A phenylalanine flanked by aspartates stands out in a loop of the target, a Roadblock/LC7 domain protein from Teredinibacter turnerae. Beside it lies a helical surface of alanines, serines and methionines, with charged residues at either end. The binder is a 63-residue miniprotein that lays two helices across this site. All structures and binding effects here are computed, and only experiments could confirm them.

Target sequence: MKKIASDLIPIVEEHCKQLLQETSGVFTVVLATADGFDIASASIRGTDPAKIAAMSSSMMSICAAAADETHLGSTNGMTITSDKGLLYSTYIEINGLNYILCVIADSSVIQAQVIYRCNDLSKRLKFL

Starting binder: MSRRIRFYRRLIRILRRKIRIWRRGMKENPNISPQKAKGLNEVIDWNEAVIELLEEMIEELEQ

This is the structural model for those sequences.
């Protein structure tokens, strides 16, 4: 079993908090298994990380099917852009297993900054 | 037409698999918090509504 050890979860949560603090406009960060079970989260709003994890997992699977149907290869992530903000969800690899990192932000956010910060977090967690 | 139906059925299989995984996870953790269970059940309901829509679309295409 290659899941994250339970004594490392507080470290992962601290990285989620750091992403939230360093990225203007971000108000929720959730890390989940690929099957949609939340592992760690940080939020400055009342949020339901289990619901976000499950929704992101389902949507990412649908996106992967759409990418396969249109010959785009492997799916890296997805963005929902809306009047009041965006949701960015991406796969990240931790100790050889894929997880889902989901970031939710208001309309002030710069999407390129979110992508950069998520890639940076992925690098920090790669060999956790 | 048959390609569209196959794609819709693939989506239904994806959504049903997620529902099974989440229901099994809740059954295997009976001490799950009420808030966490509520959130998961809301997503299950969403997936079931999408499945029903896809099934209606397939039925219409087969007419």
């Amino acid at each position: 079993m290659k899941k994250i050890a339970s004594d490392l979860i507080p470290i992962v949560e601290e990285h989620c908090k750091q992403l939230l603090q360093e990225t203007s406009g971000v108000f929720t960060v959730v890390l989940a298994t690929a099957d949609g079970f939340d592992i760690a989260s940080a939020s400055i709003r009342g949020t339901d990380p289990a619901k976000i994890a499950a929704m992101s997992s389902s949507m990412m699977s649908i996106c992967a099917a759409a990418a396969d149907e249109t010959h785009l290869g492997s799916t890296n992530g997805m963005t929902i852009t809306s009047d009041k903000g965006l949701l960015y969800s991406t796969y990240i690899e931790i100790n050889g297993l894929n997880y889902i990192l989901c970031v939710i932000a208001d309309s002030s956010v710069i999407q390129a900054q979110v992508i950069y910060r998520c890639n940076d977090l992925s690098k920090r967690l790669k060999f956790l | 037409m048959s390609r569209r139906i196959r794609f819709y059925r693939r989506l239904i299989r994806i959504l049903r698999r997620k529902i099974r995984i989440w229901r099994r996870g809740m059954k295997e953790n009976p001490n799950i918090s009420p808030q966490k269970a509520k959130g998961l059940n809301e997503v299950i309901d969403w997936n079931e509504a999408v499945i029903e829509l896809l099934e209606e679309m397939i039925e219409e295409l087969e007419q």

Every edit is in the binder. Each mutant is built on and compared with the baseline, the best design so far.

## Mutant 1

I21→V + Q35→M + V43→E is predicted to weaken binding. In the baseline, I21 rests against the target's D35 and F37, Q35 grazes its D48, and V43 nestles among its K51, A54 and M55. The mutant has no reliable bound structure. Burying glutamate in a largely nonpolar spot is a plausible cost, as is shortening I21, but the effects cannot be separated.

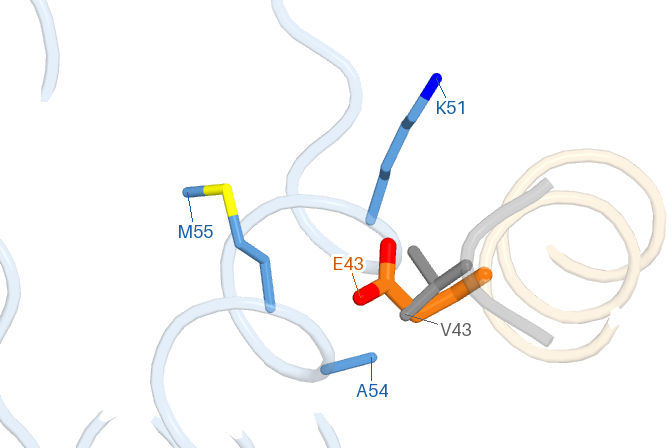
V43→E beside the target's K51, A54 and M55, with the old side chain gray, the new one orange and target residues blue. Each close-up shows one of several predicted models, with close polar atoms joined by dashes; a bond that most other predictions lack is treated as absent in the text.

## Mutant 2

With F7→L + R17→N + Q35→I + L40→F, the modelled interface deteriorates. The edits replace a ring covering the target's A65, A66 and E69, remove an arginine paired with its D35, and alter side chains near its D48 and A50. The new arrangement is too uncertain to read, though lost packing or lost charge pairing could contribute.

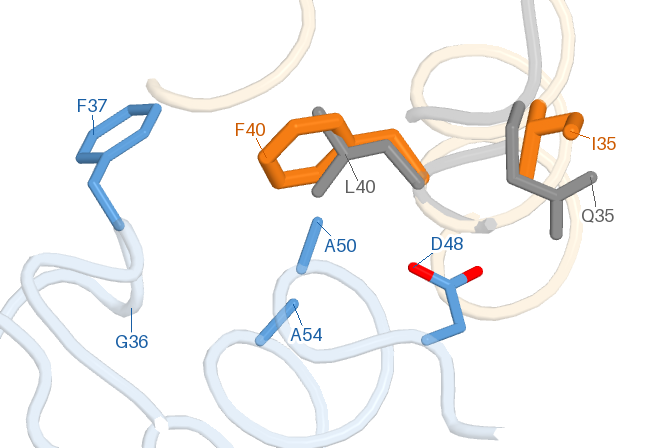
L40→F and Q35→I with the target's G36, F37, D48, A50 and A54.

## Mutant 3

G39→S is predicted to strengthen binding. Glycine only brushes the target's D48 and K51, whereas serine hydrogen-bonds to D48 and lies against K51. A small hydroxyl group seems well suited to this polar edge. S39 enters the baseline.

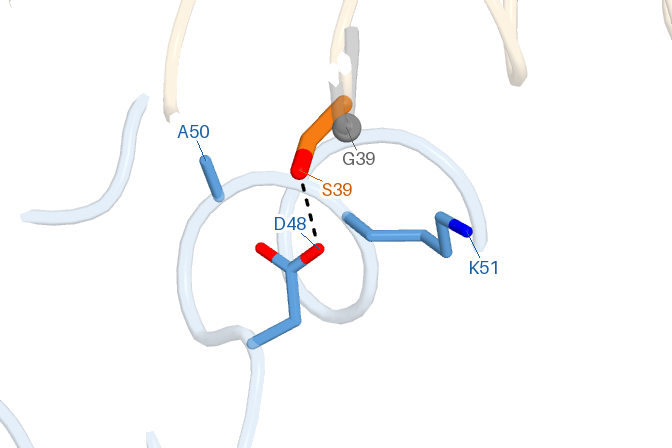
G39→S with the target's D48, A50 and K51.

## Mutant 4

For M1→S + E52→A, predicted binding is improved. Neither position holds a lasting contact with the target before or after, so contacts do not explain the gain. Both edits are kept.

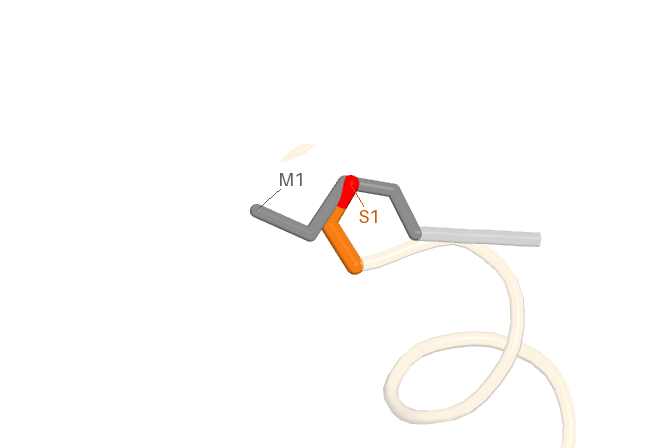
M1→S, with no target residue close enough to draw.

## Mutant 5

R10→L + K36→I + L40→M is predicted to be very harmful. In the baseline, R10 leans on the target's A65 and forms a salt bridge with its D68, while K36 pairs with its D38. L40 makes only glancing contact. No dependable complex emerges for the mutant, but the likely cost is trading charged partners of aspartates for hydrocarbon side chains.

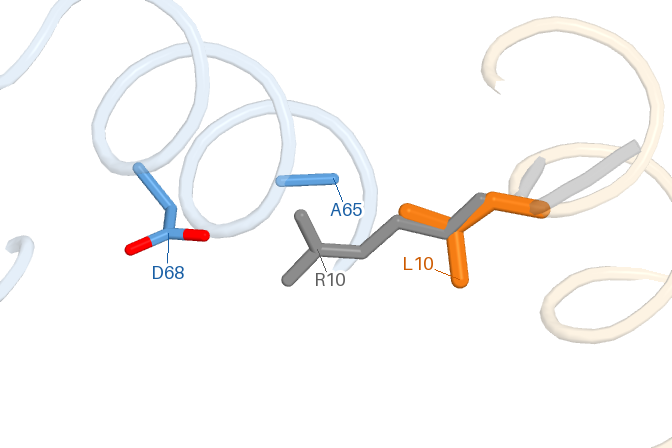
R10→L with the target's A65 and D68.

## Mutant 6

The modelled interface deteriorates sharply with L11→Q + V43→L + N47→Q. Beforehand, L11 touches the target's I62, V43 fits against its K51, A54 and M55, and N47 hydrogen-bonds to its S58. Afterwards, the binder cannot be placed with certainty. Glutamine is a poor nonpolar partner, and the longer side chains at 43 and 47 may crowd the surface.

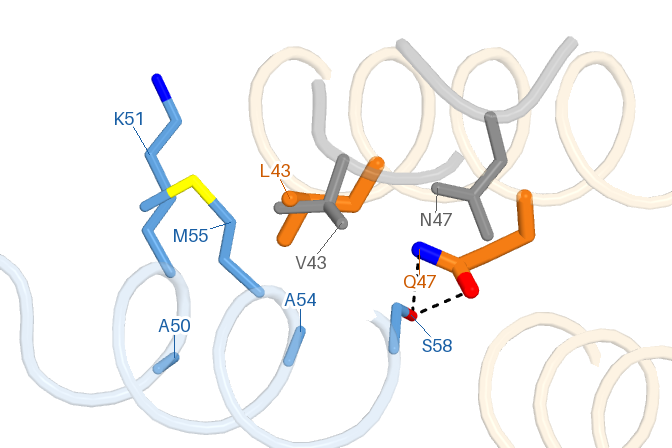
V43→L and N47→Q with the target's A50, K51, A54, M55 and S58.

## Mutant 7

N31→G + E42→D leaves predicted binding essentially unchanged. The binder's loop position 31 stays clear of the target, and D42 preserves the packing and salt bridge that E42 makes with the target's K51. Either acid appears able to reach this flexible lysine. The baseline stands.

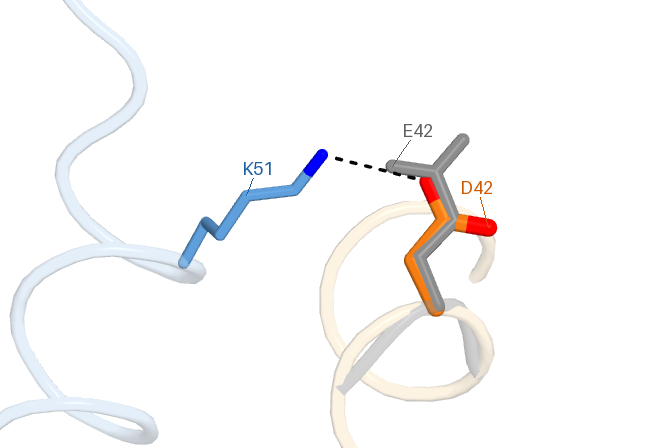
E42→D with the target's K51.

## Mutant 8

E56→K is predicted to be harmless, but brings no clear gain and is set aside. Neither side chain engages the target, which probably explains why even a charge reversal matters so little.

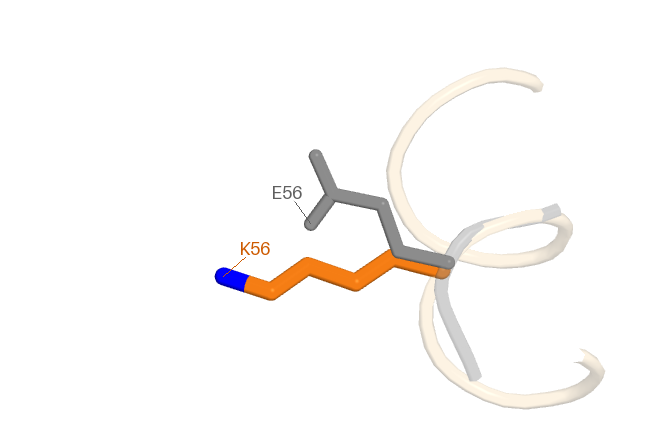
E56→K, with no target residue near enough to show.

## Mutant 9

With A37→V + E48→K + E62→Q, the modelled interface improves, and all three edits carry forward. None of these positions has a persistent target contact in either design. A less negative binder might suit this acid-rich site, but E56→K gives no such benefit, so the cause remains open.

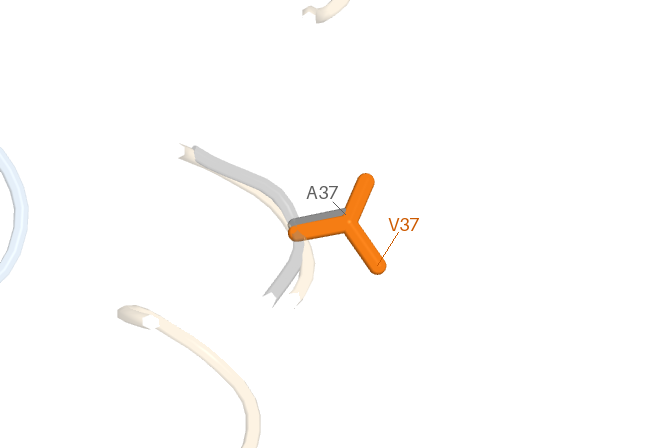
A37→V, with no target residue within drawing range.

## Mutant 10

K18→R is predicted to weaken binding greatly. Lysine hydrogen-bonds to the target's S57 and S61. Arginine keeps the S57 bond, touches S58, and gains a salt bridge and a backbone hydrogen bond with the target's D35, but it loses S61. The compact tip of lysine may fit between the serines in a way that arginine's broad group cannot. Extra contacts need not mean a better fit.

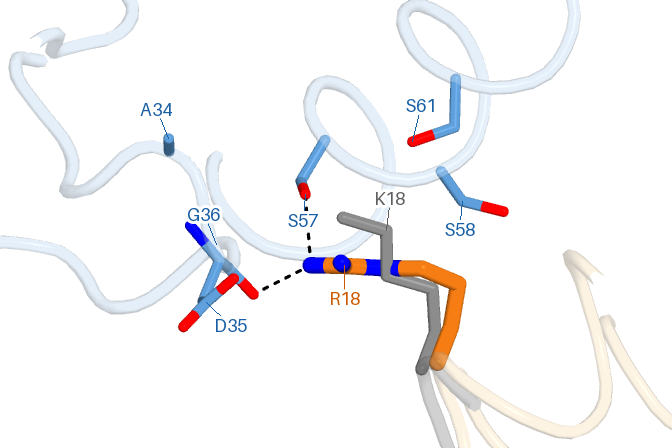
K18→R with the target's A34, D35, G36, S57, S58 and S61.

## Mutant 11

Under R17→P, predicted binding is much reduced. In this baseline R17 only skims the target's D35, and proline makes no lasting contact, although the binder's W46 now meets the target's S58. So small a contact loss hardly explains the result. Proline lacks a backbone NH and probably distorts the first helix right beside K18.

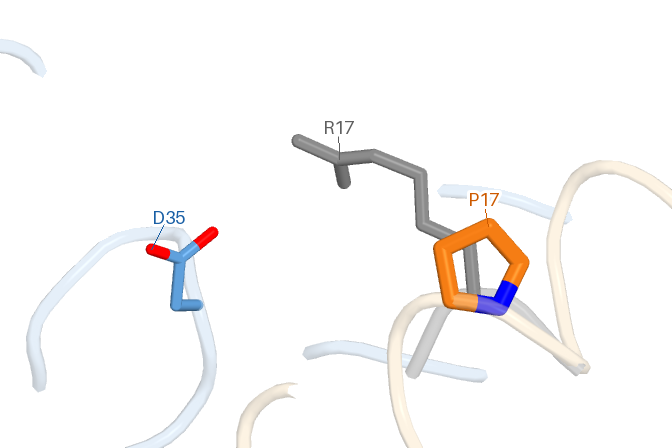
R17→P with the target's D35.

## Mutant 12

For S2→R + E42→D, predicted binding is about the same. Position 2 stays away from the target. The shorter acid keeps its salt bridge to the target's K51 and no longer sits close to the like-charged D48, yet this brings no evident benefit. The baseline is retained.

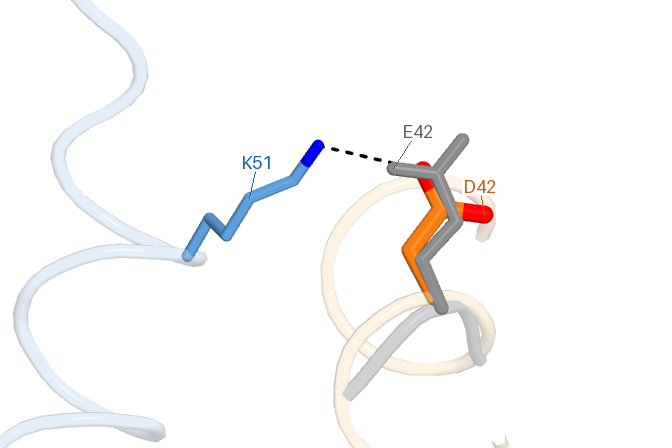
E42→D beside the target's K51.

## Mutant 13

R3→K + F7→V + K18→E is predicted to be strongly harmful. Position 3 loses a faint contact with the target's E69, and V7 gives up the ring's coverage of its A65, A66 and E69. E18 bonds to the target's S58 instead of S57 and S61, while the binder's N47 loses its own S58 bond. New salt bridges from the binder's R6 and R10 to E69 do not compensate. Given K18→R, losing the lysine is a likely cause, and the missing ring may add to it.

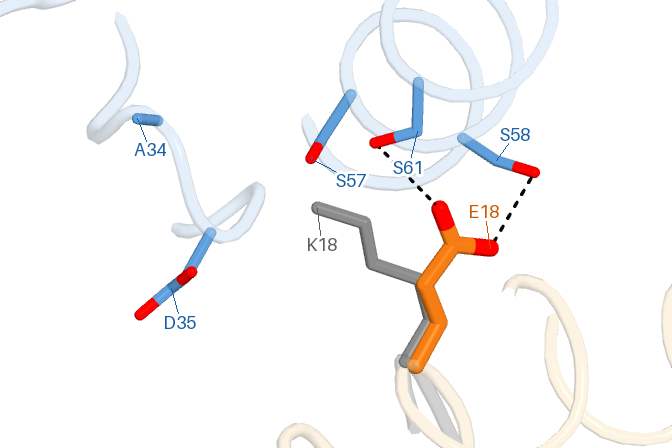
K18→E with the target's A34, D35, S57, S58 and S61.

## Mutant 14

R23→Q + G25→A + E59→A makes no appreciable difference to predicted binding. A25 settles against the target's F37, which glycine only grazes, and the other two positions remain out of contact. The added methyl group seems tolerated, but the edits are not kept.

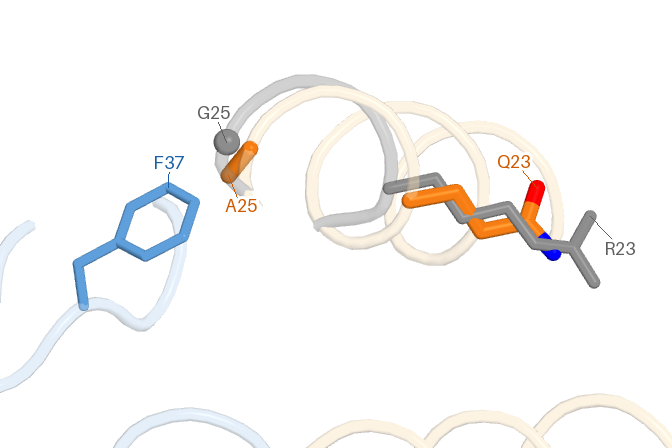
G25→A and R23→Q with the target's F37.

## Mutant 15

S2→R + E42→D + V50→I + L53→A is predicted to be helpful. D42 again pairs with the target's K51, and the other positions make no sustained contact. Since S2→R + E42→D is neutral on this same baseline, the gain appears to need one or both of the edits at 50 and 53. They may adjust the binder's own packing, though target contacts offer no explanation. All four join the baseline.

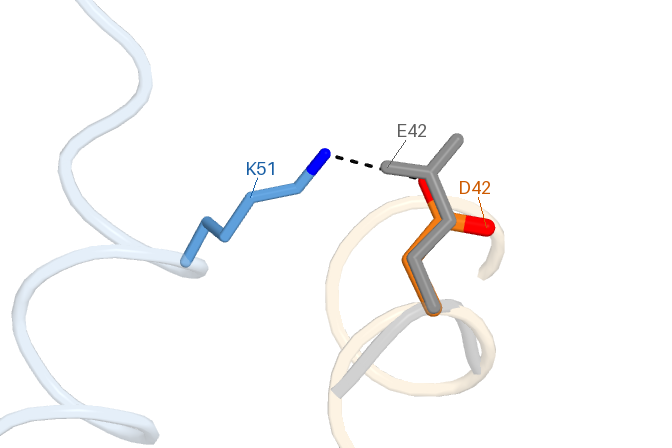
E42→D next to the target's K51.

## Mutant 16

Predicted binding is improved by R4→L + W22→F, and both are kept. Position 4 is out of contact throughout. F22 loses tryptophan's hydrogen bond to the backbone of the target's D35 but still rests on its F37 and A54. The binder's I14 now meets the target's S61, and K18 lies against its S58. The smaller ring may let the helix settle closer, although neither edit is tested alone.

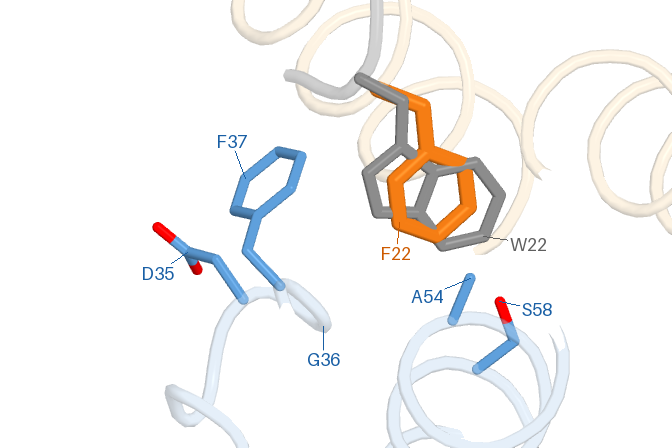
W22→F with the target's D35, G36, F37, A54 and S58.

## What the target asks of a binder

Mutant 16 is the best design overall, with a confidently modelled interface and predicted binding far better than the start.

Final binder: SRRLIRFYRRLIRILRRKIRIFRRGMKENPNISPQKVKSLNDVIDWNKAIIAALEEMIEELQQ

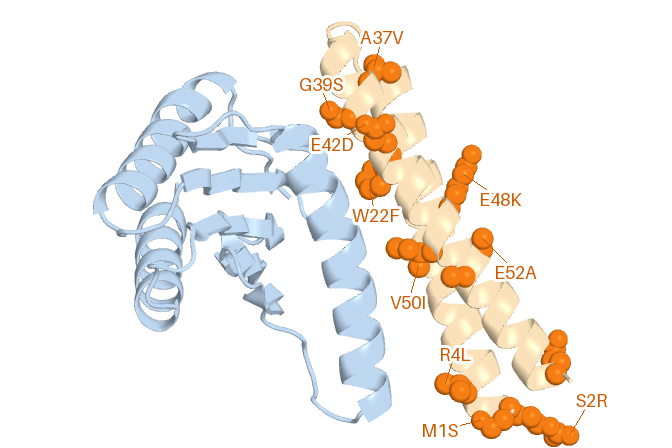
The final complex, with the target pale blue, the binder pale orange and side chains that differ from the start as orange spheres.

On the binder's first helix, the predictions favor lysine at 18, reaching the target's S57 and S61. Nonpolar side chains surround it: I21 and an aromatic ring at 22 against the target's F37, I14 against its S61, L15 against its I62, and F7 over its A65 and A66.

On the second helix, they favor serine at 39 for the target's D48 and either acid at 42 for its K51. Compact V43 and bulky W46 cover the target's M55, while N47 bonds to its S58. The binder's R10 and K36 supply positive partners for the target's D68 and D38. Support for F7, R10, I21, K36, V43 and N47 comes only from combined edits, and I14, L15 and W46 are never varied.

The predictions most clearly argue against arginine at 18 and proline at 17. More tentatively, they discourage an acid at 18, a smaller side chain at 7, a charged or larger one at 43, and nonpolar replacements for the basic residues at 10 and 36.